# Fitting a helical minibinder to a Streptomyces carrier domain protein

The starting design is an 85-residue minibinder that lays its second and third helices against a carrier domain-containing protein from Streptomyces. Nothing here is measured: all structures and effects on binding are model predictions.

Target sequence: MEQAATGTEETTLTAVRDVVAPLWCEALQVPEVADADDFFALGGHSLAALHVMTTVEQTYQVELGGVRDIWENPTLGEFVAAVAALVTDPAE

Starting design: SKNYEITKRAAEIRKKFYKEIKKGNYDKAEEYLEEFDRVQDEEGKYIKKLYREGKMEELQESLELAEKHYMAFKRMRKVLKEARQ

Computed backbone of the complex, before any changes:
Amino acid sequence: MEQAATGTEETTLTAVRDVVAPLWCEALQVPEVADADDFFALGGHSLAALHVMTTVEQTYQVELGGVRDIWENPTLGEFVAAVAALVTDPAE
Amino acid sequence: SKNYEITKRAAEIRKKFYKEIKKGNYDKAEEYLEEFDRVQDEEGKYIKKLYREGKMEELQESLELAEKHYMAFKRMRKVLKEARQ
Repeated sequence: MEQAATGTEETTLTAVRDVVAPLWCEALQVPEVADADDFFALGGHSLAALHVMTTVEQTYQVELGGVRDIWENPTLGEFVAAVAALVTDPAE
Repeated sequence: SKNYEITKRAAEIRKKFYKEIKKGNYDKAEEYLEEFDRVQDEEGKYIKKLYREGKMEELQESLELAEKHYMAFKRMRKVLKEARQ
């Protein structure tokens, strides 16, 4: 698979979702998640959220605010958008 | 302890925030809300440190406190928004 993603927001969103969605599936023990699914409504807890957050930080070499980034952005779509915004920042 | 220091600072800021809300000093209340947010940032960094170090009992305690602080922060944010109208 070619790794040269474009700098477009659409390409970044798709790439981030492809990383984040499996992490949510593993943490929540479900086979799939949709953009509208809420991490905590599906049974997620703070430790599981922390694991997702730290894995994302490691993957993209970004610093998140911690568990509260998922508290502020509790749906998959919201969280993916928040991560993608950090990844597309040129200062990264 | 770090949890004690964080919790004490958060409680002091929250008390000052509501005091300024009652006075109608909404710009000052916003300053305290922002200060509370910075304490939450410090808390988040401490939580990540505990996670990396594998200190699971302290981590669980810190996560419970952080959730309470976040709920307080959300409430403070809502109160200020409504007061400013």

On binder helix 2, Asp37 and Asp41 form salt bridges with target Arg68, while Lys48 pairs with target Glu57 and Glu63. Helix 3 stretches from target Leu47 and Leu50 to target Trp71 and Glu72. Every mutation is made in the template, the best binder so far.

## Mutant 1

Q: Lys45 grazes target Glu63, while Tyr51 and Tyr70 hydrogen-bond to target His51 and Glu72, respectively. What follows from Lys45 to His, Tyr51 to Phe and Tyr70 to Leu?

A: Predicted affinity is lower, and the template stays. The mutant has no reliable pose. Losing both tyrosine hydroxyls may contribute, though no mutation is isolated.

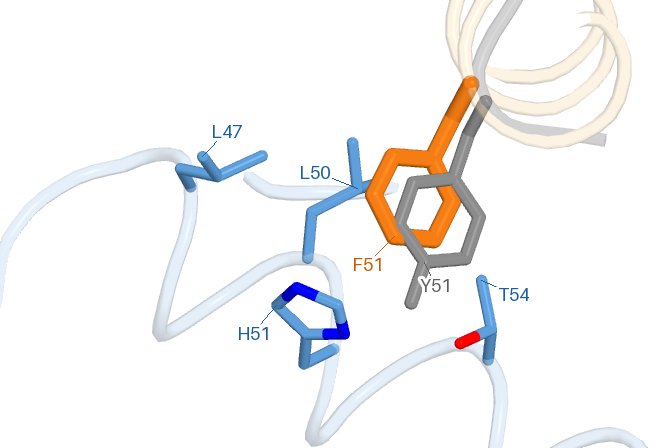
Tyr51 to Phe (old side chain gray, new orange) beside target Leu47, Leu50, His51 and Thr54 (blue). These views use one predicted model apiece and draw its polar contacts as dashes; the text follows the consensus of the predictions, so the two can differ.

## Mutant 2

Q: Gly44, in helix 2, only brushes target Gly65. How does Gly44 to Trp fare?

A: It comes out ahead in the prediction and becomes the template. The indole covers target Gly65, Gly66, Val67, Arg68 and Trp71. The target's glycines probably leave room for a broad ring, outweighing losses such as the salt bridge to target Glu63.

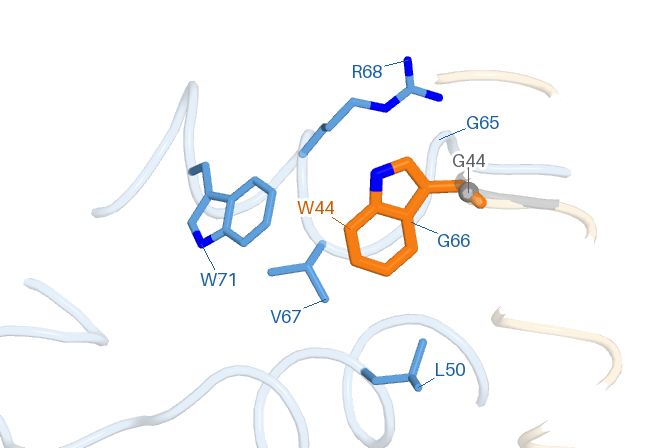
Gly44 to Trp beside target Gly65, Gly66, Val67, Arg68 and Trp71.

## Mutant 3

Q: Ile47 skims target Leu50; Met56 and Phe73 make no lasting contact. What about Ile47 to Met, Met56 to Phe and Phe73 to Tyr?

A: The combination is far inferior by the score and is dropped. Met47 grazes target Leu50, Phe56 grazes target Leu47, and Tyr73 stays clear. These contacts do not explain the fall.

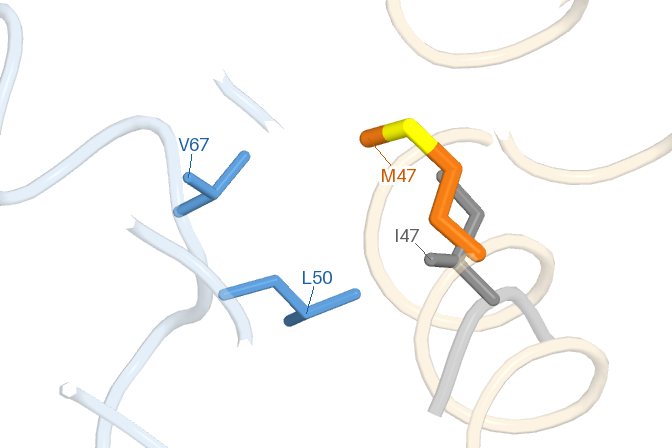
Ile47 to Met near target Leu50 and Val67.

## Mutant 4

Q: Asp41 pairs with target Arg68, Leu59 rests on target Leu50, and Tyr70 hydrogen-bonds to target Glu72. What do Asp41 to Tyr, Leu59 to Trp and Tyr70 to Phe do?

A: By the model, this mutant is far less likely to bind, and it is discarded. Its placement is uncertain; lost polar bonds or crowding at position 59 could be responsible.

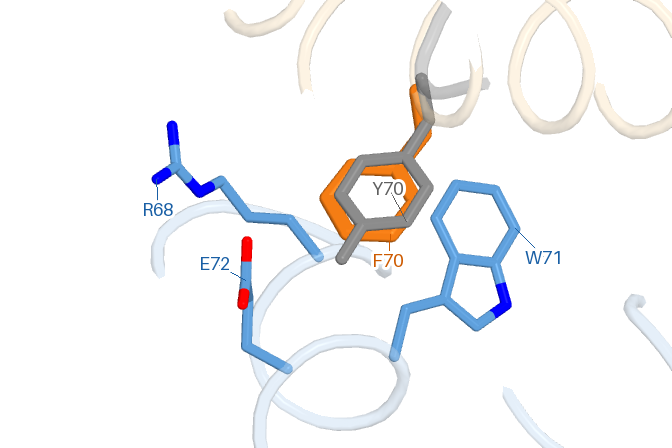
Tyr70 to Phe beside target Arg68, Trp71 and Glu72.

## Mutant 5

Q: Ala66, in helix 3, just reaches target Trp71. What happens with Ala66 to Ser?

A: It falls behind in the prediction, so alanine stays. Serine makes the same faint contact, and binder Gln40 stops resting against target Arg68. Serine's polarity and weaker helix preference may be the cost.

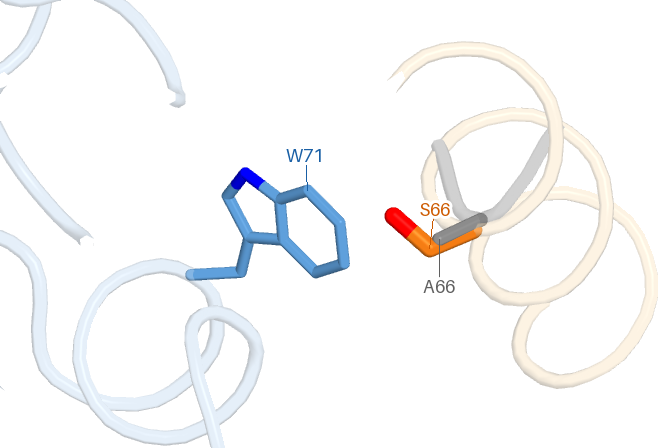
Ala66 to Ser next to target Trp71.

## Mutant 6

Q: In helix 3, Leu63 meets target Ser46 and Leu47, Glu67 lies against target Trp71, and Met71 has no stable partner. How do Leu63 to Trp, Glu67 to Val and Met71 to Lys fare?

A: Predicted affinity is higher, and all three are kept. The binder shifts, with Trp63 against target Ser46, Ala49, Leu50, Val67 and Ile70. Binder Val67 meets target Val67 and Trp71, and Lys71 also reaches that tryptophan. Binder Trp44 now touches target Leu50 and Met53. Fuller burial of this nonpolar surface probably helps.

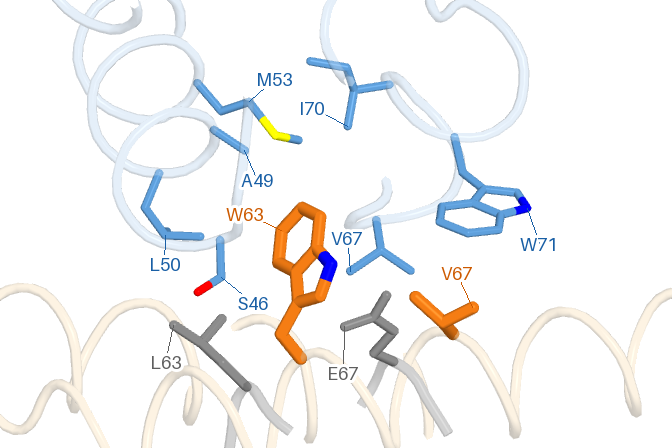
Leu63 to Trp and Glu67 to Val among target Ala49, Leu50, Val67, Ile70 and Trp71.

## Mutant 7

Q: Gln40 hydrogen-bonds to target Arg68, Trp44 covers target Leu50, Met53 and Gly66, and Lys45 brushes target Glu63. What comes of Gln40 to Trp, Trp44 to His and Lys45 to Gly?

A: The mutant finishes far behind in the prediction and is set aside. No dependable pose emerges. A smaller ring at 44, bulk at 40 and a helix-loosening glycine are all plausible causes.

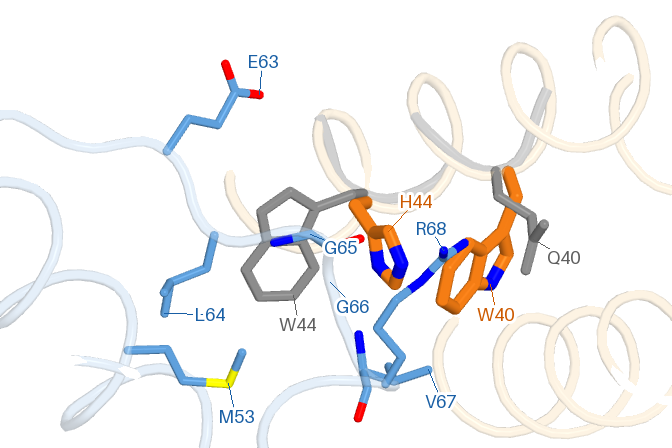
Trp44 to His and Gln40 to Trp, laid onto the template's pose, near target Met53, Gly66 and Arg68.

## Mutant 8

Q: Lys23, in helix 1, lies off the interface, Trp63 sits between target Leu50 and Ile70, and Tyr70 meets target Arg68 and Glu72. What about Lys23 to Asn, Trp63 to Leu and Tyr70 to Phe?

A: Predicted affinity is much lower, and the template stands. The model cannot place this mutant with confidence. Shrinking residue 63 is a possible cause, confounded here with the other mutations.

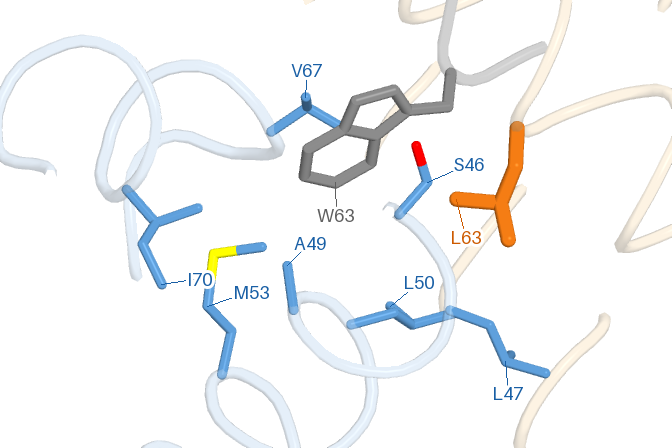
Trp63 to Leu near target Ala49, Leu50, Val67 and Ile70.

## Mutant 9

Q: Trp63 contacts target Ser46, Ala49, Leu50, Val67 and Ile70. What does Trp63 to Leu do alone?

A: By the score it is far inferior, so tryptophan stays. Leucine reaches only target Ser46 and Leu47, and binder Trp44 loses its hydrogen bond to target Glu57. This isolates position 63: leucine seems too small to span the site.

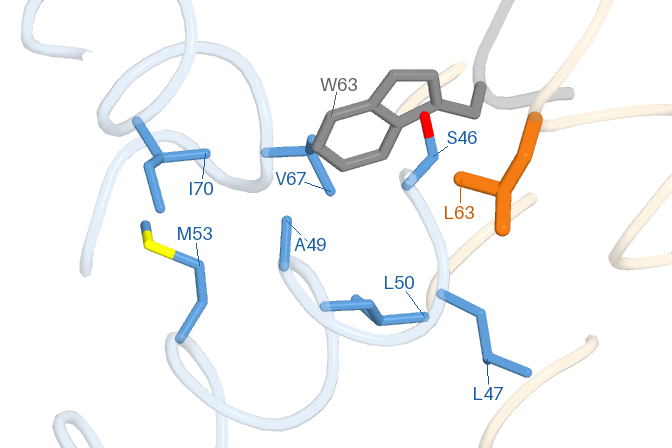
Trp63 to Leu beside target Ser46, Leu47, Leu50 and Ile70.

## Mutant 10

Q: Trp44 hydrogen-bonds to target Glu57 and the target Leu64 backbone, binder Val67 meets target Val67 and Trp71, and Phe73 grazes target Arg68. What follows from Trp44 to Gly, Val67 to Glu and Phe73 to Tyr?

A: This mutant is less likely to bind, by the model, and is not kept. Gly44 scarcely reaches target Gly66 and Val67, Glu67 retains only target Trp71, and Tyr73 brushes target Glu72. New salt bridges elsewhere apparently cannot replace the lost packing.

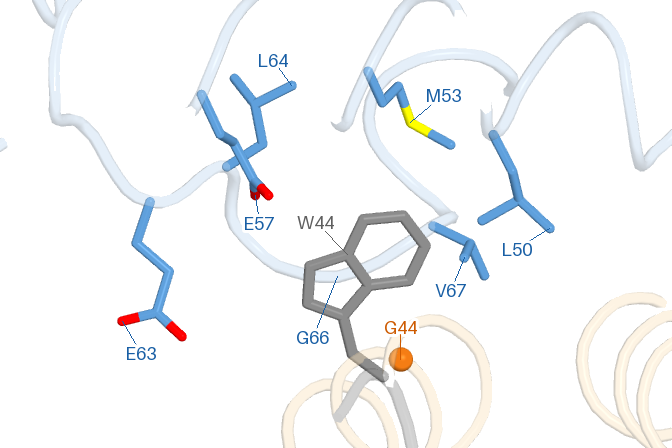
Trp44 to Gly near target Leu50, Met53, Glu57 and Gly66.

## Mutant 11

Q: Trp44 and Trp63 both lean on target Leu50. How do Trp44 to Glu and Trp63 to Leu fare together?

A: They come out far behind in the prediction, and neither is kept. In a shifted pose, Glu44 pairs with target Arg68 and hydrogen-bonds to the target backbone, while Leu63 meets target Ser46 and Leu47. Trp63 to Leu is already costly alone, so glutamate's own effect is unclear.

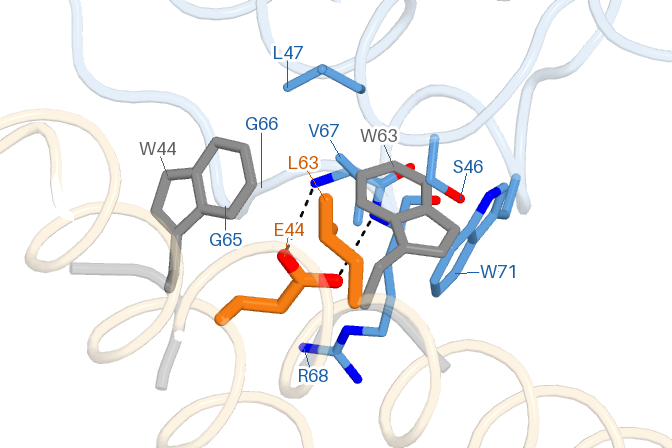
Trp44 to Glu and Trp63 to Leu with target Ser46, Leu47, Val67 and Arg68.

## Mutant 12

Q: Leu59 covers target Leu47 and Leu50, binder Val67 touches target Val67 and Trp71, and Lys74 pairs with target Glu72. What about Leu59 to Ser, Val67 to His and Lys74 to His?

A: The template remains, as predicted affinity is far lower. Ser59 hardly reaches target Leu50, His67 keeps only target Trp71, and His74 loses contact. Reduced nonpolar burial and the broken salt bridge may both matter.

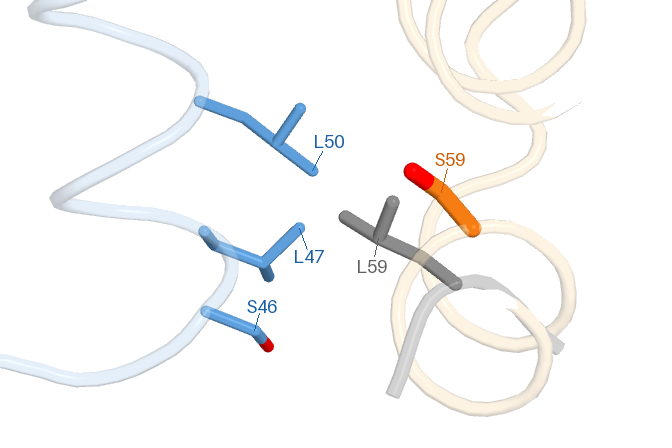
Leu59 to Ser beside target Ser46, Leu47 and Leu50.

## Mutant 13

Q: Met56, early in helix 3, now rests on target Leu47. What does Met56 to Phe do?

A: It is superior by the score and joins the template. The partner is unchanged, but a rigid ring may cover it better. Mutant 3 includes this mutation too, showing that a combination on another template can mislead about its parts.

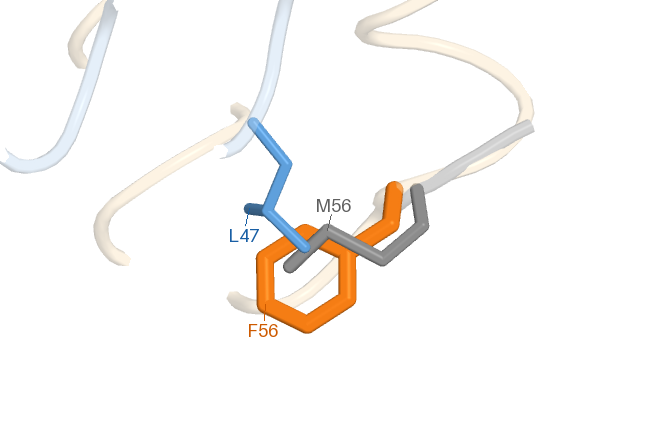
Met56 to Phe against target Leu47.

## Mutant 14

Q: Trp63 still spans the surface from target Ser46 to Ile70. What happens with Trp63 to Ala?

A: Binding is far less likely, by the model, and the mutation is rejected. No trustworthy pose is found. As with leucine, the smaller side chain presumably leaves the site unfilled.

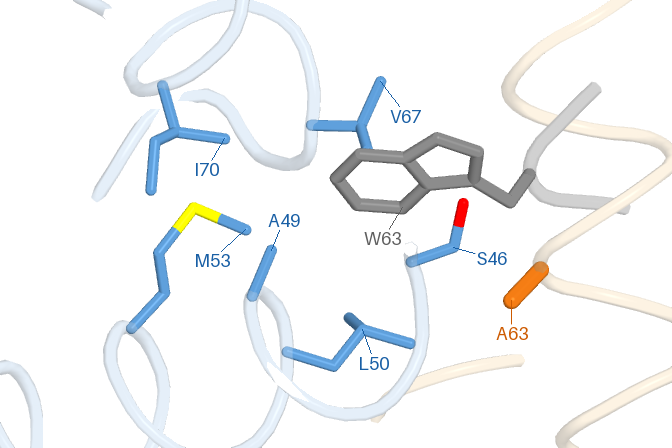
Trp63 to Ala among target Ala49, Leu50, Val67 and Ile70.

## Mutant 15

Q: Ile47 lies against target Leu50, and Phe56 against target Leu47. What comes of Ile47 to Trp and Phe56 to Ile?

A: The pair is far inferior by the score and is dropped. Both keep their partners, but hydrogen bonds elsewhere to target Arg68 and Ser46 vanish. Trp47 may be too bulky, or Ile56 may cover less surface.

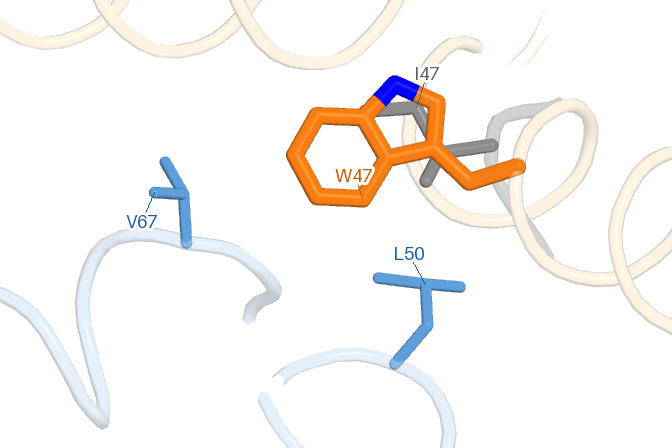
Ile47 to Trp near target Leu50 and Val67.

## Mutant 16

Q: Leu59 contacts target Ser46 and Leu50. How does Leu59 to His fare?

A: Predicted affinity is much lower, so leucine stays. Histidine keeps both partners and adds target Leu47, but burying its polar ring among leucines probably costs more than the contact returns.

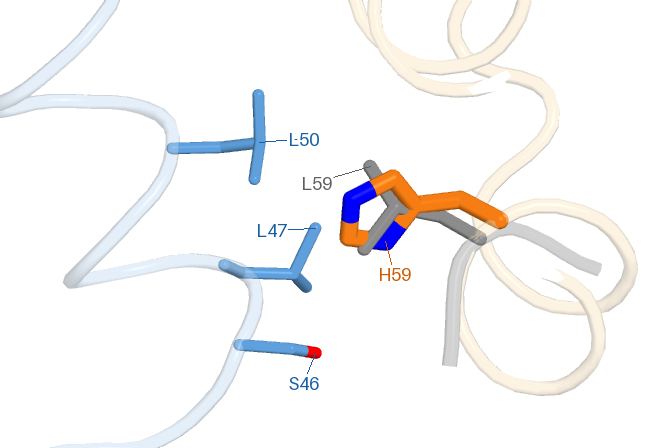
Leu59 to His beside target Ser46, Leu47 and Leu50.

## Mutant 17

Q: Ile47 touches target Leu50, and Lys71 lies on target Trp71. What do Ile47 to Met and Lys71 to Leu do?

A: They come out ahead in the prediction and are carried forward. Met47 reaches target Val67, while Leu71 only skims target Trp71. Binder Trp63 gains target Phe40, and Tyr51 hydrogen-bonds to target His51. Flexible methionine may let the interface settle, though neither mutation is tested alone.

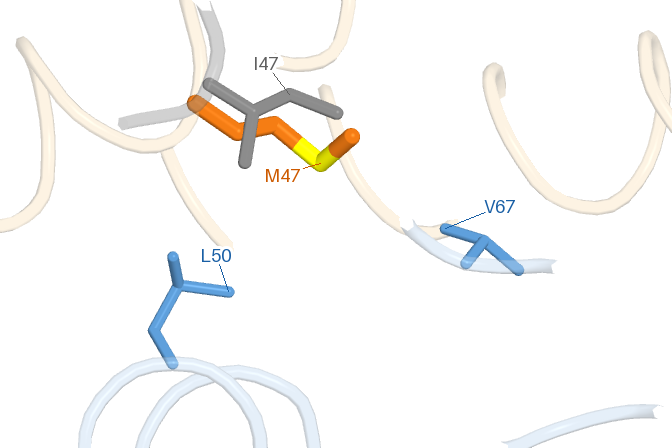
Ile47 to Met beside target Leu50 and Val67.

## What this target wants

Mutant 17 is the best design overall, with a confidently modelled interface and far higher predicted affinity than the start.

Final design: SKNYEITKRAAEIRKKFYKEIKKGNYDKAEEYLEEFDRVQDEEWKYMKKLYREGKFEELQESWELAVKHYLAFKRMRKVLKEARQ

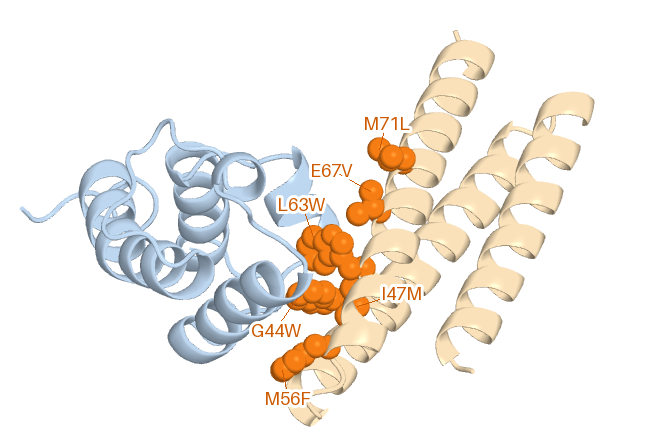
The final complex, with the target pale blue, the binder pale orange and side chains that differ from the start as orange spheres.

The predictions favor two binder tryptophans: Trp63 in the nonpolar site around target Leu50, Val67 and Ile70, and Trp44 over target Met53 and Gly66. Single mutations also support phenylalanine at 56, leucine at 59 and alanine at 66. Binder Met47 and Val67 have support only in combinations.

Around this core, the modelled interface keeps polar pairs: binder Asp37 and Gln40 with target Arg68, Lys48 with target Glu57, Tyr51 with target His51, and Tyr70 and Lys74 with target Glu72.

The predictions argue against shrinking either tryptophan, most clearly Trp63, and against polar side chains at 59 or 66. They favor a large, well-fitted nonpolar core over trading that core for extra salt bridges.